The target is the PilZ domain of the flagellar brake protein YcgR from Thauera aminoaromatica: QRREFYRLQVPLAHELSCLLKAEDLARKPVEVSARVIDIGAGGVAVVVPTGAAEFVIGGTLPACRLALPDGEPIELDLEVRNLNRQTQRNGTEQLRVGLRFAALPRAADTRIQRYIFK

The starting binder is a nanobody, with residues numbered sequentially along the chain: QVQLQESGGGLVQPGGSLRLSCAASGFTSRNYIMSWVRQAPGEGREWVSYIIVLFDSPYYADSVKGRFTIARDNVKNTLYLLMDSLKSDDTAVYYCARTPQYFFFPADLSYADVWGQGTQVTVSS

Structure prediction before any mutation:
Amino acid sequence: QRREFYRLQVPLAHELSCLLKAEDLARKPVEVSARVIDIGAGGVAVVVPTGAAEFVIGGTLPACRLALPDGEPIELDLEVRNLNRQTQRNGTEQLRVGLRFAALPRAADTRIQRYIFK
Amino acid sequence: QVQLQESGGGLVQPGGSLRLSCAASGFTSRNYIMSWVRQAPGEGREWVSYIIVLFDSPYYADSVKGRFTIARDNVKNTLYLLMDSLKSDDTAVYYCARTPQYFFFPADLSYADVWGQGTQVTVSS
Repeated sequence: QRREFYRLQVPLAHELSCLLKAEDLARKPVEVSARVIDIGAGGVAVVVPTGAAEFVIGGTLPACRLALPDGEPIELDLEVRNLNRQTQRNGTEQLRVGLRFAALPRAADTRIQRYIFK
Repeated sequence: QVQLQESGGGLVQPGGSLRLSCAASGFTSRNYIMSWVRQAPGEGREWVSYIIVLFDSPYYADSVKGRFTIARDNVKNTLYLLMDSLKSDDTAVYYCARTPQYFFFPADLSYADVWGQGTQVTVSS
């Protein structure tokens, strides 16, 4: 059941970001600053332009950083759970990436829960 | 009024050092990428370094990695480029630029929305 995994929708004005440590198509390291569109106790969903990086469902993105409005960014590992391609009205394509928190430290979990349920 | 103002350029011998400054006014840089970009005579603009401010995450072009350091002073709202071991190939006008954080490819200069006027760096050899 999903009641304890409530997903807070993040308004554009909040400008919540997640720095993803991924790879491009040539397997070169790339870091992508992605806008967070929703956040729950178990993960985040972000949007990035199509082609920003190569994401594989089940893949792990180590040492990513989640920036909440207050305090230092949280370092955490993320696992790619889903990918959905979206075409915006102006023809620009973006990718919605669903990411699960892996091995979330208790202090980080507390900060995330406080942000969600404040 | 949003503005970027560079300073600190000059004439230096090969192997020398310089510190460039970029004073930012009229905005808070939290949601921006701040960049140093250079343009040598007769060439296009080349990104040198950028920092994703929210994450304090610096990045460098291969040609300057290990020699240049990008830094910020949050109190003064000022971006720095510390240049060591300068070479004649580093001769260029150096610009400070601002890019909204959510744009793809931070080194893609077409997304920069505010530019400084530039400061000349000349490495004489």

The site is a patch of target strands, roughly Leu16 to Leu19, Glu31 to Arg35 and Arg65 to Ala67, bordered by loops carrying Glu15, Pro49 and Pro73. All structures and binding outcomes here are computed predictions, not measurements. Each candidate mutates the best design so far, called the template. The starting nanobody has no reliably predicted position on the target.

The first candidate, Phe104Val in the binder's CDR3, is expected to bind as poorly as the template. An aromatic ring gives way to a small branched side chain, but neither design is placed well enough to read its contacts.

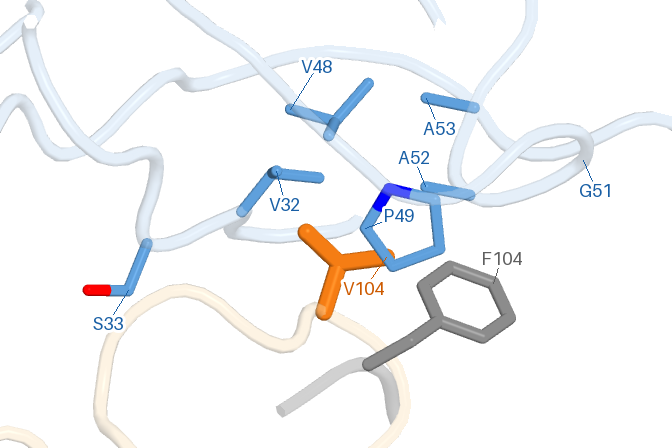
Phe104Val near target Val32, Pro49 and Ala52, with the old side chain gray, the new one orange and target residues blue. In every panel, a dashed line is a polar contact in that particular model; a bond that most other predictions lack is treated as absent in the text.

Pairing Phe55Tyr with Tyr59Arg in CDR2 leaves predicted binding just as poor. One mutation adds a hydroxyl and the other a positive charge. Placement stays uncertain, and the template stands.

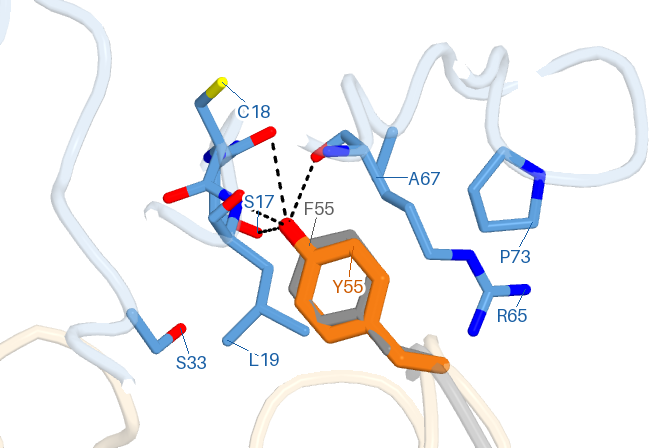
Phe55Tyr near target Leu19, Arg65 and Ala67.

Phe104Pro is predicted to strengthen binding slightly, and this candidate becomes the template. Proline restricts the backbone as valine cannot, so it may help shape CDR3, although there are no trustworthy contacts to confirm this.

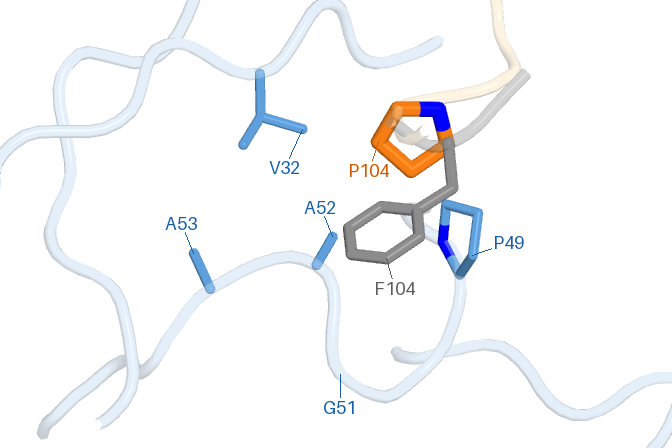
Phe104Pro beside target Val32, Pro49 and Ala52.

Together, Phe55Tyr and Tyr59Glu are predicted to destabilize the complex and are dropped. CDR2 gains a hydroxyl and a negative charge, but with no dependable structure, this pair alone cannot show which matters.

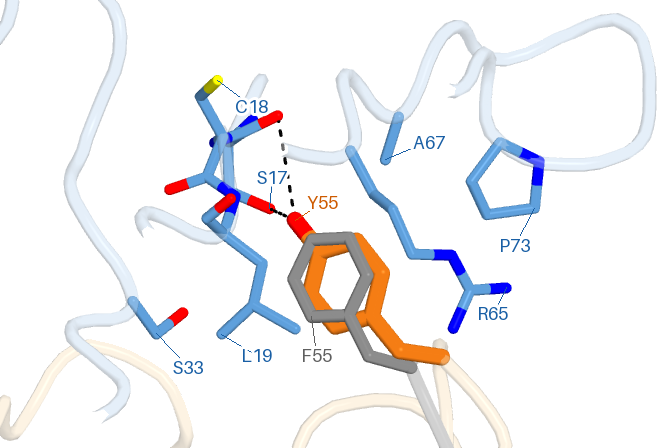
Phe55Tyr with target Ser17, Leu19 and Pro73.

Tyr59Glu alone leaves expected affinity about the same and is not kept. The new carboxylate lies near target Glu31, a pairing of like charges that costs little on this template. By comparison, the previous loss seems to involve Phe55Tyr, alone or in combination.

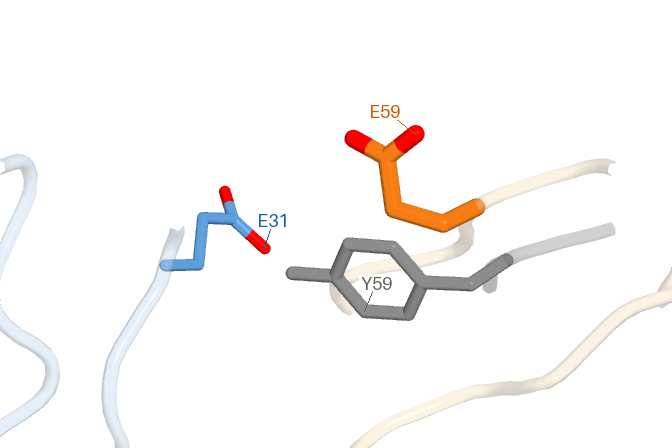
Tyr59Glu beside target Glu31.

A candidate with Phe55Leu in CDR2 and Gln101Asn in CDR3 is expected to be a weaker binder and is set aside. It loses an aromatic ring and shortens an amide side chain, but its placement is too doubtful to explain the result.

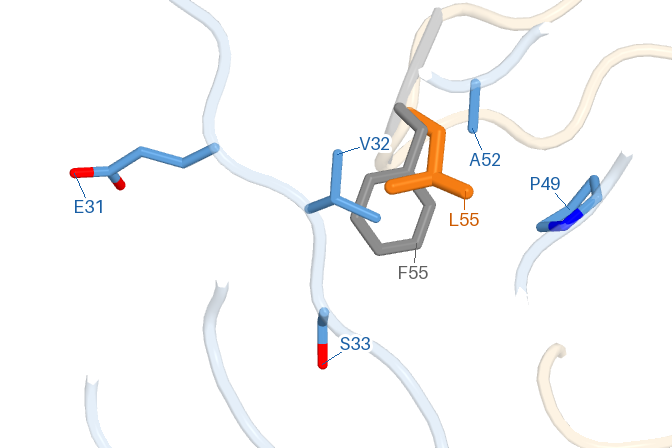
Phe55Leu near target Glu31, Ser33 and Pro49, with the old binder laid onto the new pose.

Combining Tyr59Arg with Tyr102Trp in CDR3 is expected to reduce affinity, so both tyrosines stay. Either the added charge or the bulkier ring could be responsible, and no reliable contacts distinguish them.

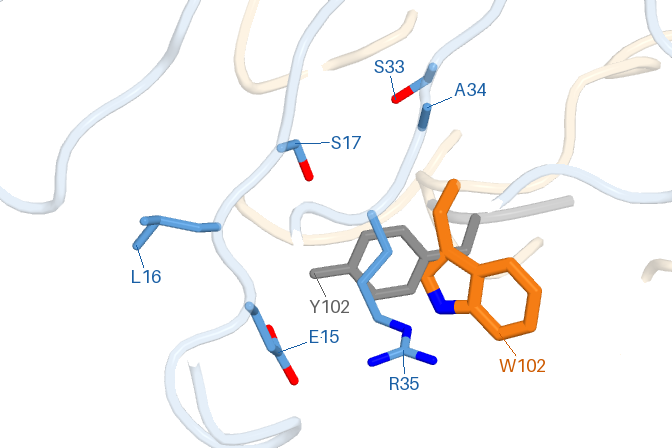
Tyr102Trp among target Ser17, Ser33, Ala34 and Arg35.

Phe55Trp is predicted to weaken binding slightly, and phenylalanine is retained. Tryptophan is also aromatic, which suggests that size or shape matters here, though the binding geometry remains unresolved.

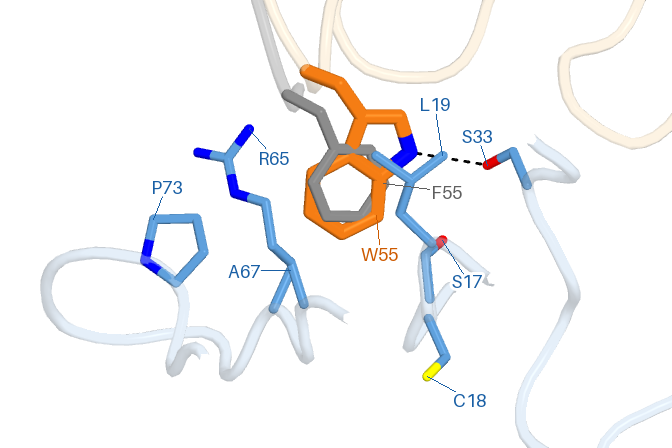
Phe55Trp near target Leu19, Arg65, Ala67 and Pro73.

With Gln101Asn alone, predicted binding hardly changes and the template stands. Asn101 hydrogen-bonds to target Ser17 and Ser33, with a backbone hydrogen bond to Ser33 as well, so the shorter amide appears to suit these hydroxyls. That makes Phe55Leu the likelier cause of the loss when the two were paired.

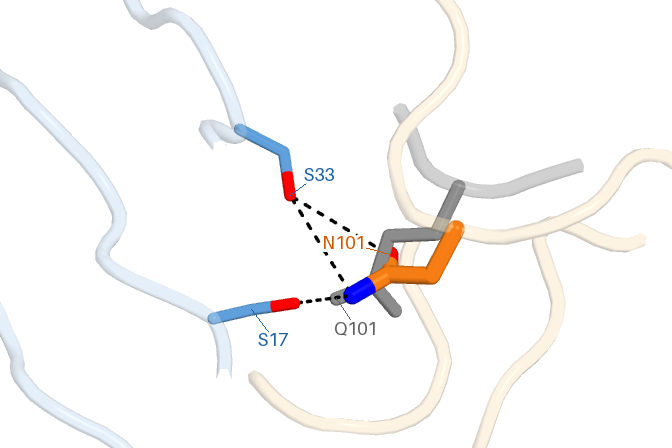
Gln101Asn beside target Ser17 and Ser33.

Leu54Val in CDR2 and Phe105Asn in CDR3 are jointly predicted to stabilize the complex, and both enter the template. The nanobody now has a well-defined position, with Val54 against target Ala67 and Asn105 making no persistent target contact. A compact valine may fit the alanine well, or removing a hydrophobic ring may help CDR3 settle. Neither mutation is tested alone, so the credit belongs to the pair.

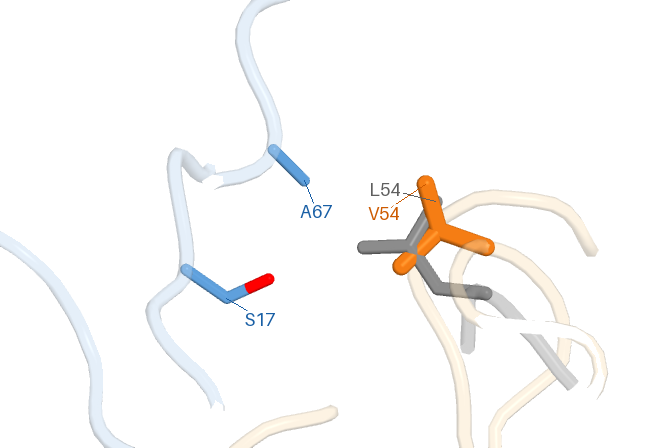
Leu54Val beside target Ser17 and Ala67.

Val54Trp with Pro104Met is predicted to weaken binding greatly and is rejected. In the template, Val54 meets target Ala67, while Pro104 rests against target Val32, Pro49 and Ala52. After the mutations, the binder can no longer be placed reliably. Tryptophan may crowd its site, methionine may loosen the loop, or both.

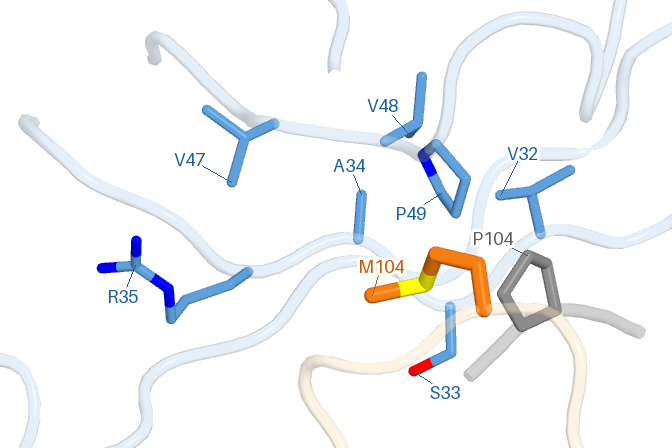
Pro104Met near target Val32, Ala34 and Pro49.

Gln101Thr is expected to have little effect on affinity and is not carried forward. Gln101 makes a hydrogen bond to target Ser17 and a backbone one to Ser33, whereas the shorter threonine only grazes them. Elsewhere, binder Tyr102 gains contact with target Leu12, while binder Asn31 and Pro104 lose their packing against target Glu15 and Ala52, respectively. The hydrogen bonds at position 101 therefore seem dispensable.

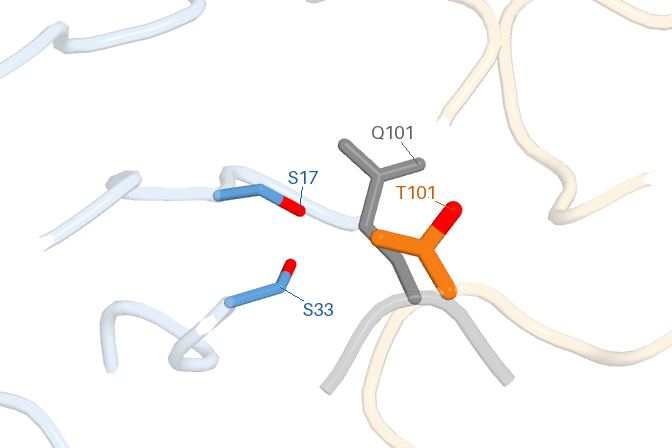
Gln101Thr beside target Ser17 and Ser33.

On the current template, Tyr59Glu is predicted to destabilize the complex, so tyrosine stays. Tyr59 both lies against target Glu31 and hydrogen-bonds to it, and glutamate replaces this with a like charge. Binder Ser57 gains a hydrogen bond to Glu31 and binder Phe103 settles against target Pro49, but Tyr102 loses its packing with target Arg35, as does Pro104 with target Pro49 and Ala52. The same mutation was neutral earlier, perhaps because that template had no settled interface to disrupt.

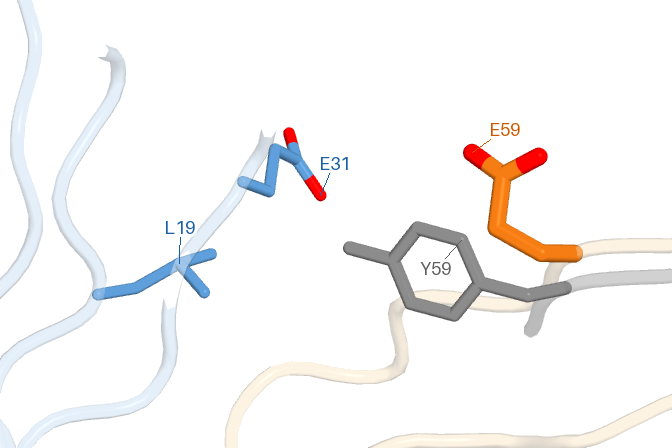
Tyr59Glu with target Leu19 and Glu31.

Phe103Val in CDR3 is expected to enhance affinity greatly and joins the template. The contacts do not explain the gain: phenylalanine only brushes target Ser33, and valine only brushes target Pro49. Binder Arg30 even loses a hydrogen bond to the backbone of target Pro69, and packing fades between Val54 and target Ala67 and between Pro104 and target Ala52. Possibly the smaller side chain lets the loop sit with less strain.

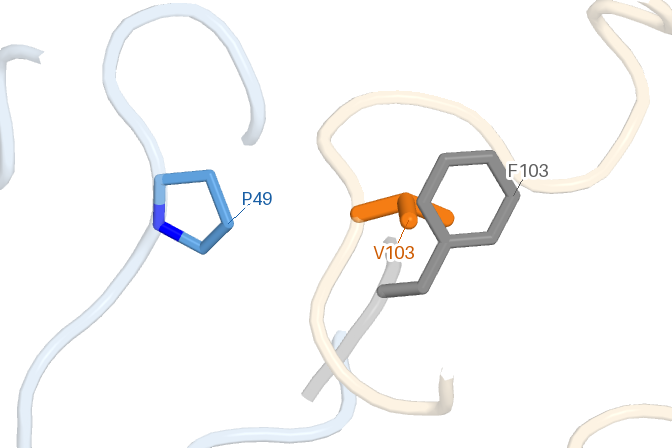
Phe103Val beside target Pro49.

The Val54Gln candidate is expected to bind about as well as the template, which is kept. Val54 now makes only glancing contact with target Ser17, Ala67 and Pro73. Glutamine reaches further, lying against Ala67 and hydrogen-bonding to Ser17 and the backbone of target Glu15. In CDR1, Asn31 gains a hydrogen bond to Glu15, while Arg30 loses one to the backbone of target Leu68. The new polar bonds may merely repay the cost of displacing water.

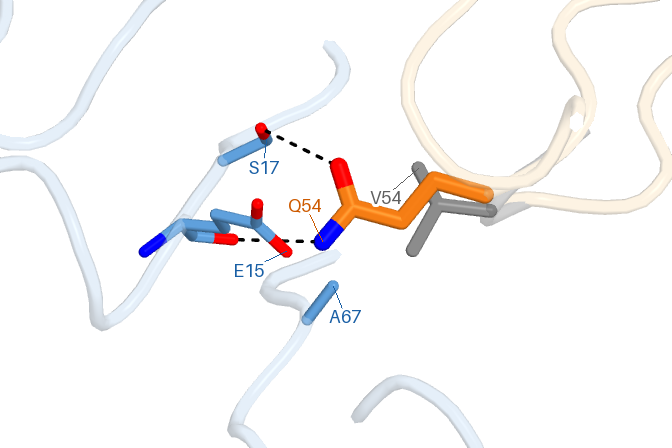
Val54Gln among target Glu15, Ser17 and Ala67.

Val54Ile leaves the predicted stability of the complex about the same, and valine stays. The slightly larger side chain turns light contact with target Ser17 and Ala67 into packing. Binder Arg30 gains a hydrogen bond to the backbone of target Pro69, and binder Asn31 gains one to target Glu15. Once again, added contacts do not translate into a better design.

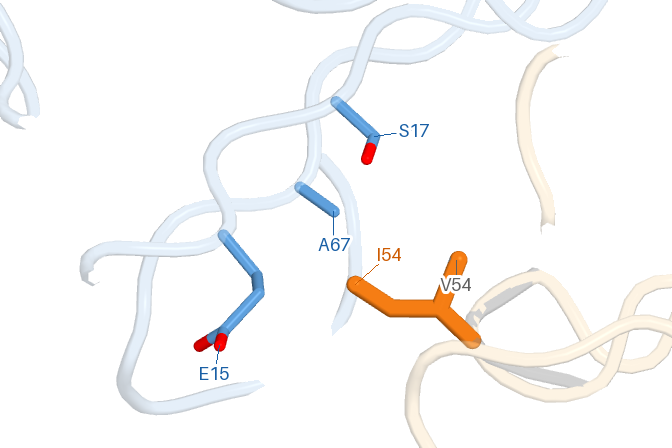
Val54Ile among target Glu15, Ser17 and Ala67.

The best design overall carries Leu54Val, Phe103Val, Phe104Pro and Phe105Asn, and is expected to be a far stronger binder than the start, with a confidently predicted interface: QVQLQESGGGLVQPGGSLRLSCAASGFTSRNYIMSWVRQAPGEGREWVSYIIVVFDSPYYADSVKGRFTIARDNVKNTLYLLMDSLKSDDTAVYYCARTPQYVPNPADLSYADVWGQGTQVTVSS

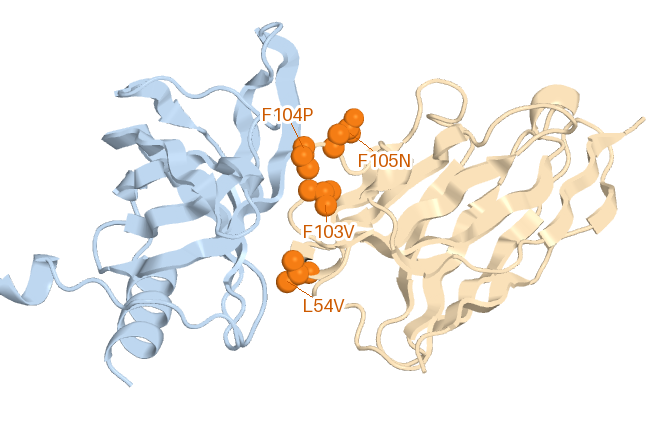
The final complex, with the target pale blue, the binder pale orange and side chains that differ from the start as orange spheres.

Against this target, the predictions favor aromatic side chains laid across the strands. Binder Phe55 covers target Ser17, Cys18, Leu19, Arg65, Ala67 and Pro73 and makes a backbone hydrogen bond with Arg65. Binder Tyr59 offers a ring and a hydrogen bond to target Glu31. Binder Tyr102, never mutated alone, lies across target Ser17 and Ser33 to Arg35 and hydrogen-bonds to Ser17. Around them, binder Arg30 and Ser57 hydrogen-bond to the target's Leu68 backbone and Arg65, respectively, while binder Asn31 rests against target Glu15 and binder Ile52 against target Ser33.

In CDR3, the predictions favor smaller residues over a run of phenylalanines: valine at 103 most clearly, proline at 104 against target Pro49, and asparagine at 105, which is supported only together with Val54. There is latitude at position 54, which accepts valine, isoleucine or glutamine, and at 101, which accepts glutamine, asparagine or threonine. The predictions argue against replacing Phe55, placing a negative charge at 59 opposite target Glu31, and pairing Arg59 with Trp102 or Trp54 with Met104.